Biochemist: The target is UPF0235 protein KKY_3248 from Devosiaceae: MTGPTFYTLLADGARVGLRVTPNADANRIEGARIRADGACLLAVRVCAPPDKGAANTAVIALLAKALSLPKSALTLASGQTSRTKVILVRGEPGPLFSALESLAAR

The starting nanobody, numbered sequentially, is: EVQLVESGGGLVQTGDSLRLSCAASGSDVSGYAMAWFRQAPGKQRELVARVNLLGYTIYADFAKVRFTISRDTAKQTVYLQMSSLRPEDTAVYYCAVTIDFTLYWGQGTQVTVSS

Predicted complex (target, then binder):
């Protein structure tokens, strides 16, 4: 439950690591996962297909809603064509810490 | 590559206090959360406490009152102050850090609390 962290907290935000499953049955954040290679990522499912950036748009919308932030506070930092993505989130670190920890538990 | 070395474990009596230390080397860990986990024989490894670069902490329920995590970023070291120790706290205690989403562990230090 309270395990390794899928994010790095910064003074003005956070870097968040995601593992994304596109073409899923629902848009859902499924909590933190440790992969076989030791990577600690937030598991995310989106209905959108992977092509033309639709999945990336859906991921940003889902995460922004979960963090109670506008989409403009979130930027795809890496993984444009990869299921392993890094999102840069701008925001106050205290509220972000609380919100991100609540996502880990799902 | 980062290396984590725990120290401070040992055999103590119920009610004693003990301070564990974990020194990091090989990489600068000041920007990442560091944590203590423990594993008793036959049980799953469980989080004890975690502290991030800004000082925010998470504690397991069993640790909230009796244990305190802290860090000294200049020394690249994280501490676990344990008080009012009980036999149930007997375990190998592991230091951990997540760097760029990769989890690194120390080798662990044994804490044994006798009745």
């Amino acid at each position: 439950m309270t395990g390794p962290t899928f994010y790095t907290l910064l003074a003005d935000g956070a870097r968040v690591g995601l593992r994304v499953t596109p073409n899923a049955d629902a848009n859902r954040i499924e909590g933190a996962r440790i992969r076989a290679d030791g990577a600690c990522l937030l598991a995310v499912r989106v209905c959108a297909p992977p092509d033309k950036g639709a999945a990336n748009t859906a991921v940003i919308a889902l995460l922004a809603k979960a963090l109670s932030l506008p989409k403009s506070a979130l930027t795809l930092a890496s993984g444009q064509t990869s299921r392993t993505k890094v999102i840069l989130v701008r925001g106050e670190p205290g509220p972000l810490f609380s919100a991100l920890e609540s996502l880990a538990a799902r | 590559e980062v290396q984590l070395v725990e120290s401070g474990g040992g055999l103590v009596q119920t009610g004693d206090s003990l301070r564990l230390s974990c020194a990091a080397s090989g990489s600068d860990v000041s920007g990442y959360a560091m944590a203590w986990f423990r594993q008793a024989p036959g049980k799953q490894r469980e989080l004890v406490a975690r502290v991030n670069l800004l000082g925010y902490t998470i504690y397991a329920d069993f640790a909230k009152v009796r244990f305190t995590i802290s860090r000294d970023t200049a020394k690249q070291t994280v501490y676990l102050q344990m008080s009012s120790l009980r036999p149930e706290d007997t375990a190998v205690y592991y230091c951990a850090v997540t760097i760029d989403f990769t989890l690194y562990w120390g080798q662990g230090t044994q804490v044994t609390v006798s009745s």

Structural biologist: All structures and binding outcomes here are predicted rather than measured.

Biochemist: What do Y56F in the nanobody's CDR2 and T98L in its CDR3 do?

Structural biologist: The candidate is predicted to bind worse. Y56 lies against target L9, P93, G94 and F97, hydrogen-bonding to the G94 backbone, while T98 meets target T5. Phenylalanine cannot make that bond, but without a reliable pose the cause is unclear.

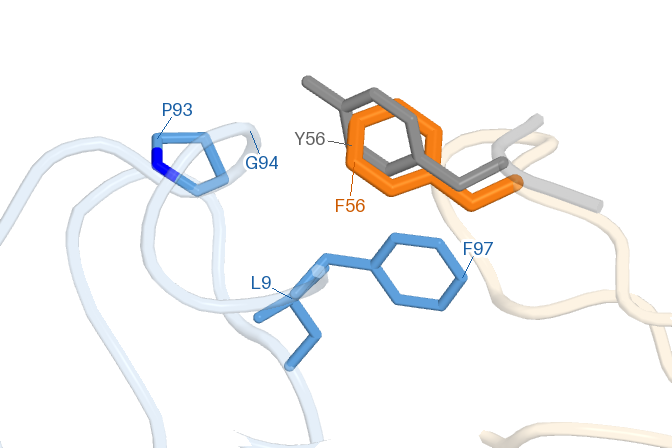
Y56F beside target L9, P93, G94 and F97, with the old side chain gray, the new orange and the target blue. Each close-up shows one of several predicted models, with close polar atoms joined by dashes; only those that persist from model to model count as bonds in the text.

Biochemist: And R50T with Y56V, both in CDR2?

Structural biologist: Predicted affinity decreases sharply. R50 forms a salt bridge with target E101 and a hydrogen bond to the target's G3 backbone. No dependable pose emerges, plausibly because threonine lacks that charge and reach, and valine covers less surface than tyrosine.

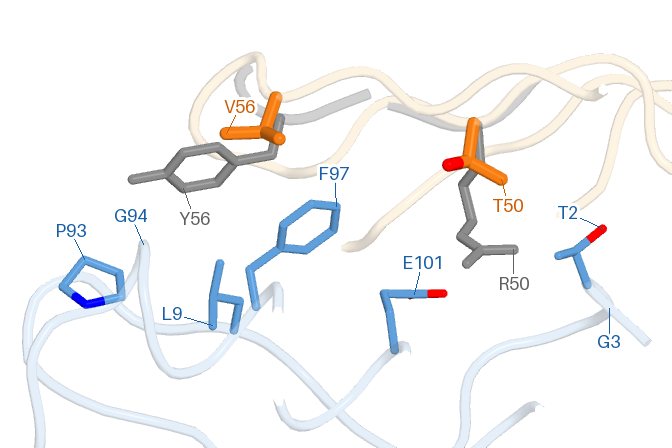
R50T and Y56V overlaid on the parent pose, near target G3, F97 and E101.

Biochemist: What about T98L with T102R in CDR3?

Structural biologist: Predicted binding is about unchanged, so the parent sequence stays. L98 still meets target T5. Where T102 only grazes target G38, arginine reaches A39 and gives D37 a salt bridge and a backbone hydrogen bond. R50 loses its bond to target G3, perhaps offsetting the gain.

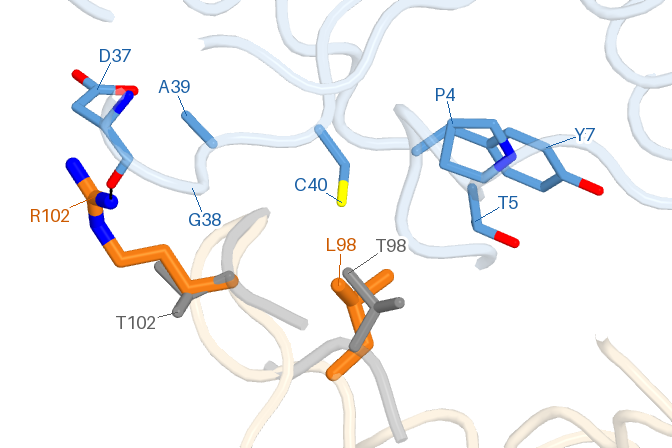
T98L and T102R with target T5, D37, G38 and A39.

Biochemist: How do L53F, L54E and F101V fare?

Structural biologist: They come out far behind in the prediction, with no trustworthy pose. Both CDR2 leucines touch target L9, a poor partner for glutamate. The nanobody's F101 nestles among target F6, Y7, R15, V16, G17, L41 and V86, a space valine probably underfills.

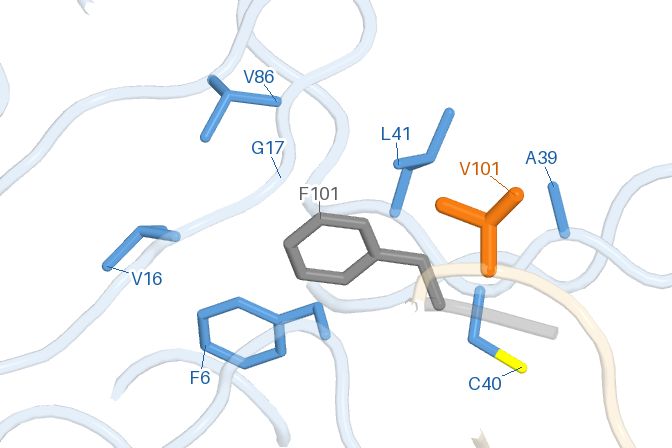
F101V overlaid on the parent pose, near target F6, V16, L41 and V86.

Biochemist: Suppose we combine L54F, T98I and L103R.

Structural biologist: That is predicted to bind much worse, and its placement is uncertain. L54 normally contacts target L9 and P93, T98 meets T5, and L103 rests on P4. Extra bulk, or charge beside that proline, could be responsible.

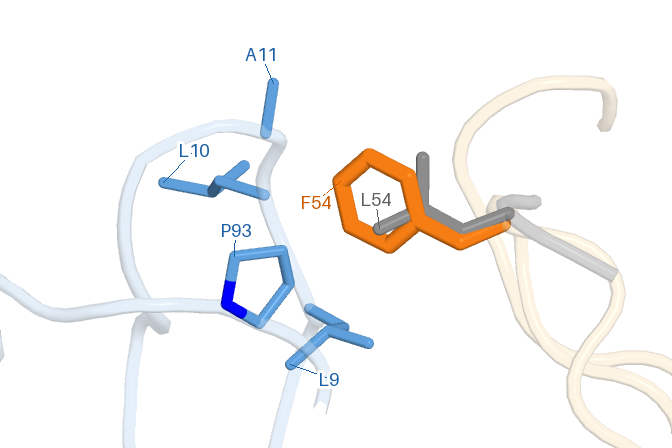
L54F overlaid on the parent pose, near target L9, L10, A11 and P93.

Biochemist: And Y56I, I58Y and L103M?

Structural biologist: Predicted affinity drops steeply, leaving no credible pose. Position 56 gives up its ring, and I58, which lies against target F97 and E101, becomes bulkier. Either could disturb the fit, as could methionine beside target P4.

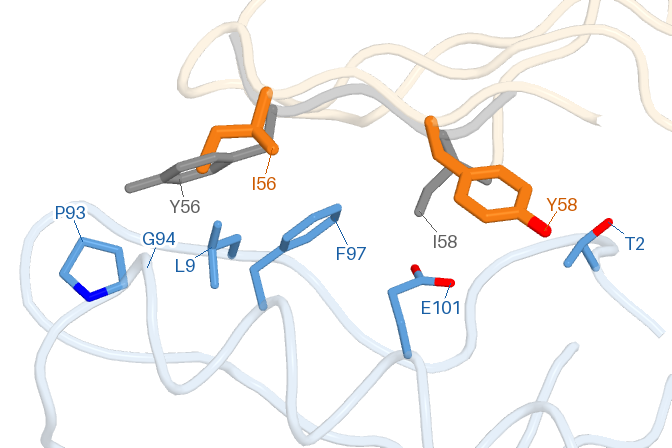
Y56I and I58Y overlaid on the parent pose, near target P93, F97 and E101.

Biochemist: What happens with L53F, Y56F and T102R?

Structural biologist: This candidate is predicted to bind better and becomes the parent sequence. F53 extends from target L9 to L10. F56 keeps tyrosine's neighbors without the hydrogen bond, suggesting the hydroxyl is dispensable. R102 only skims target D37, G38 and A39 here. No replacement can take sole credit.

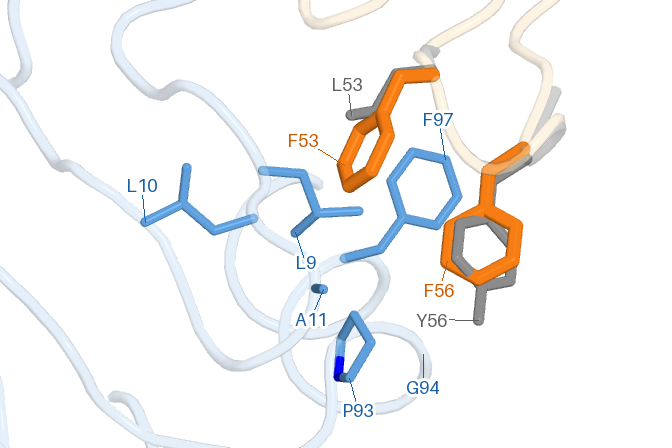
L53F and Y56F with target L9, L10, P93, G94 and F97.

Biochemist: From there, what do F56L and I58Y do?

Structural biologist: The pair falls far behind in the prediction, and no convincing pose forms. Both parent residues contact target F97. Leucine stays hydrophobic but lacks a flat face, and tyrosine may crowd the space isoleucine fills.

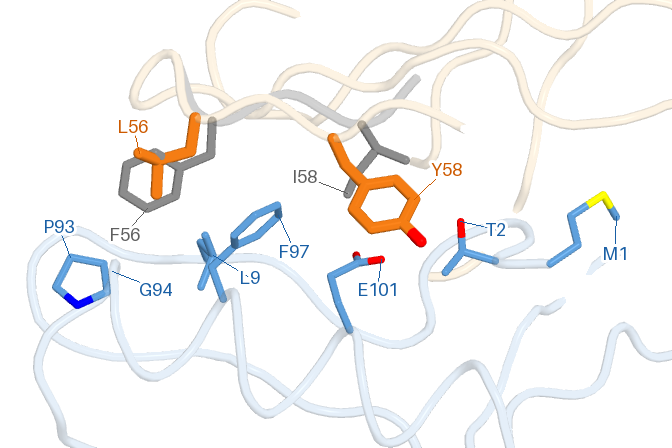
F56L and I58Y with target L9, P93, F97 and E101.

Biochemist: How about T57Y in CDR2 with F101V?

Structural biologist: Predicted affinity decreases greatly, with the geometry unresolved. T57 only brushes target F97, whereas F101 is extensively engaged, including a backbone-to-backbone hydrogen bond with target C40. Losing its ring seems the likelier cause.

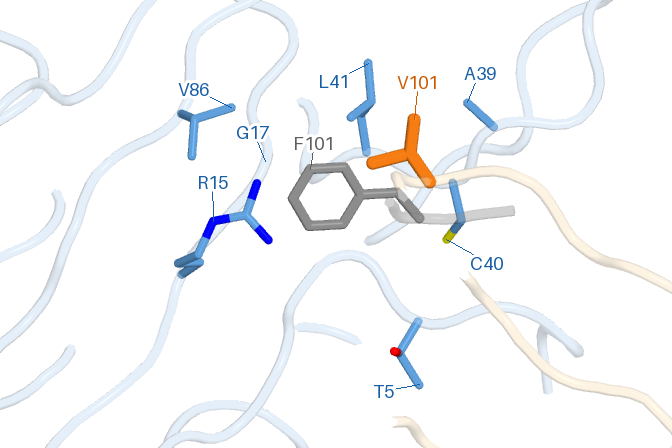
F101V overlaid on the parent pose, near target G17, C40, L41 and V86.

Biochemist: And N52R with F56V, within CDR2?

Structural biologist: They are predicted to bind far worse, without a settled pose. N52 sits at the fringe of target L9 and F97. Arginine brings bulk and charge to that hydrophobic patch, just as valine removes the ring that probably secures it.

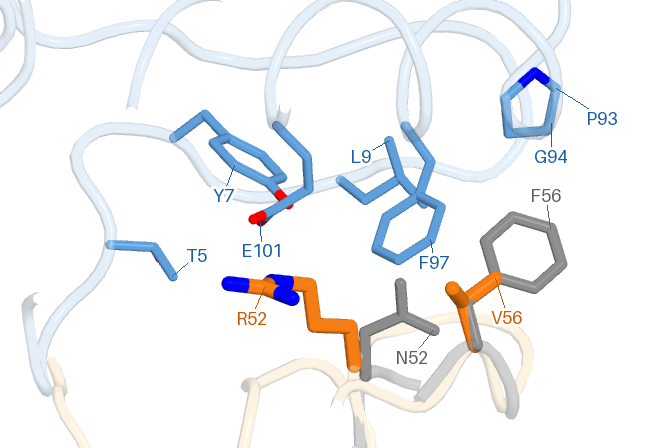
N52R and F56V overlaid on the parent pose, near target L9, P93 and F97.

Biochemist: What about I58Y with R102I?

Structural biologist: The candidate lands well behind in the prediction, its pose unreliable. Isoleucine cannot pair with target D37 as arginine can. Every candidate carrying I58Y has also done badly, suggesting limited room beside target F97 and E101, though that replacement never appears alone.

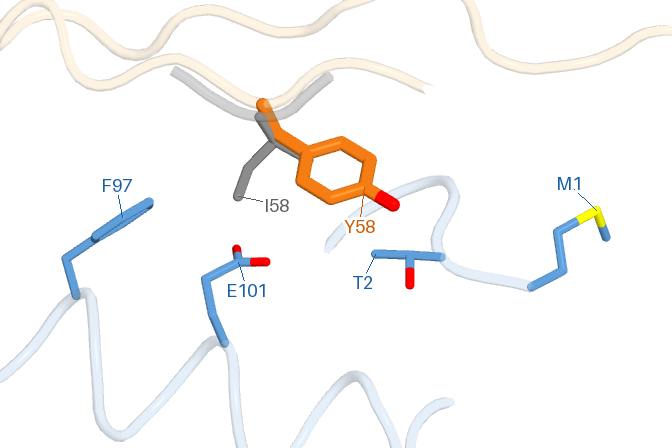
I58Y with target M1, T2, F97 and E101.

Biochemist: What comes of F53G and L103F?

Structural biologist: Predicted affinity increases, making this the parent sequence. G53 gives up steady contact with target L9 and L10, but L54 picks up L10. F103 covers target G3 as well as P4, and R50 gains a hydrogen bond to the target's T2 backbone. Broader coverage of the target's N-terminus may outweigh the lost ring.

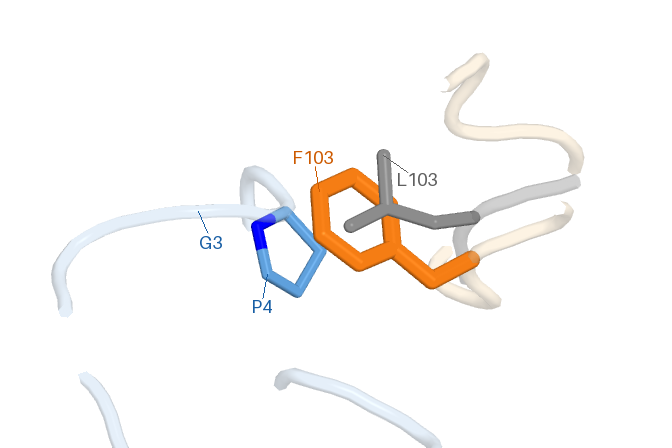
L103F with target G3 and P4.

Biochemist: In CDR1, how do G31L and Y32M fare?

Structural biologist: They come out ahead in the prediction and are carried forward. L31, like glycine, merely grazes target T8 and L9, and M32 loses tyrosine's hold on T8. Contacts from F37 to target G3, R50 to T2 and F101 to R15 also disappear. The contacts don't explain this gain.

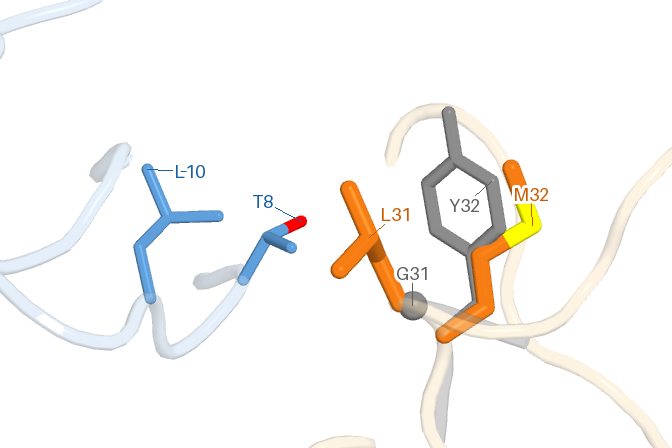
G31L and Y32M with target T8 and L10.

Biochemist: And F56V with F101H?

Structural biologist: That candidate is predicted to bind much worse and has no well-defined pose. Valine again removes the ring beside target P93 and F97. Histidine keeps a ring at 101, but a smaller, more polar one that probably suits target V16, L41 and V86 poorly.

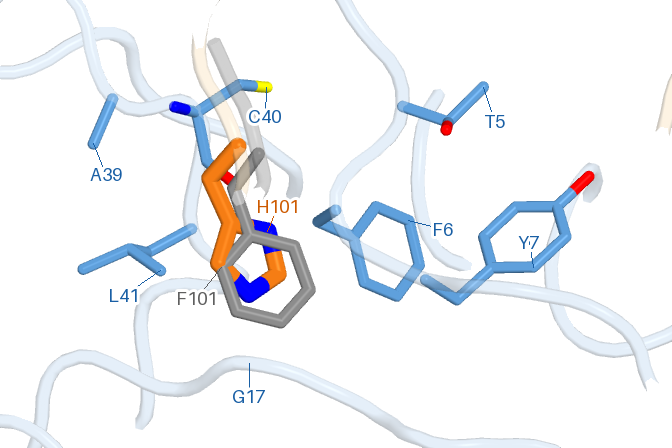
F101H overlaid on the parent pose, near target F6, Y7, C40 and L41.

Biochemist: What do L54V and F103M do?

Structural biologist: Predicted affinity decreases. V54 keeps target L9 and L10 but no longer reaches A11 or P93, while M103 keeps P4 but loses G3. N52 gains contact with target L9, apparently too little to compensate for the reduced coverage.

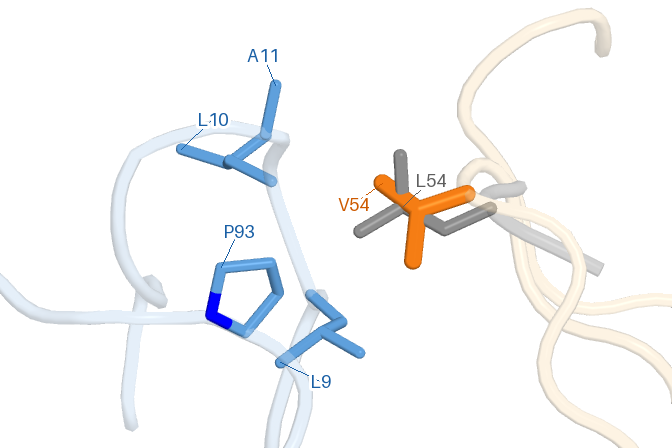
L54V with target L9, L10, A11 and P93.

Biochemist: And R50A with T98M?

Structural biologist: They come out behind in the prediction. A50 touches target P4 instead of T5 and loses the E101 salt bridge. M98 shifts from target P4 to T5, and F103 loses both G3 and P4. Despite new contacts elsewhere, the missing charge pair and the rearrangement probably both cost something.

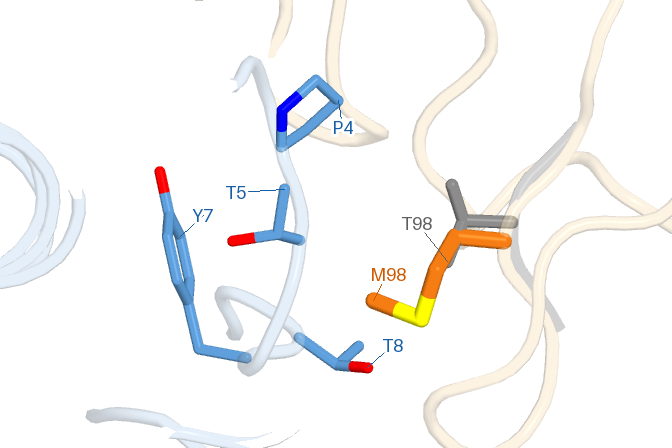
T98M with target P4, T5, Y7 and T8.

Biochemist: Which sequence is best overall?

Structural biologist: The one carrying G31L, Y32M, L53G, Y56F, T102R and L103F. It is predicted to bind far better than the start, with a confidently modelled interface: EVQLVESGGGLVQTGDSLRLSCAASGSDVSLMAMAWFRQAPGKQRELVARVNGLGFTIYADFAKVRFTISRDTAKQTVYLQMSSLRPEDTAVYYCAVTIDFRFYWGQGTQVTVSS

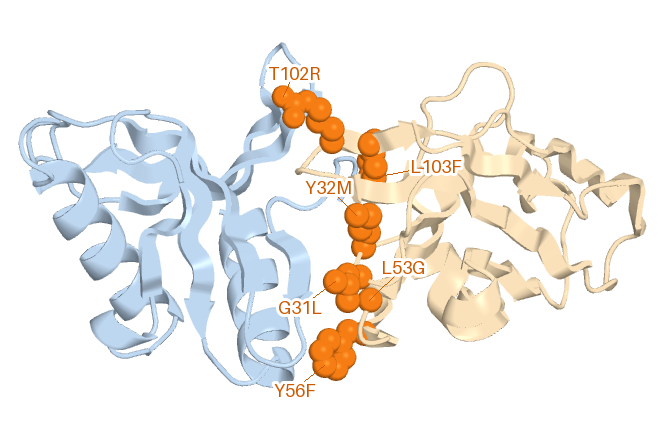
The final complex, with the target pale blue, the nanobody pale orange and changed side chains as orange spheres.

Biochemist: What does this target want from a binder?

Structural biologist: The predictions favor hydrophobic coverage flanked by charge pairs. In CDR3, they favor F101 among target F6, Y7, V16, L41 and V86, with its backbone bonded to C40, and F103 over target G3 and P4. In CDR2, they favor L54 across target L9 to A11 and P93, an aromatic ring at 56 against P93 and F97, and compact I58 beside F97. The nanobody's R50 and R102 pair with target E101 and D37, respectively, while position 53 appears to need no side chain.

Replacements always come in groups, so the warnings are inferences. The predictions disfavor losing the ring at 56, smaller or polar residues at 101, tyrosine at 58, trading away L54, and removing the charge at 50.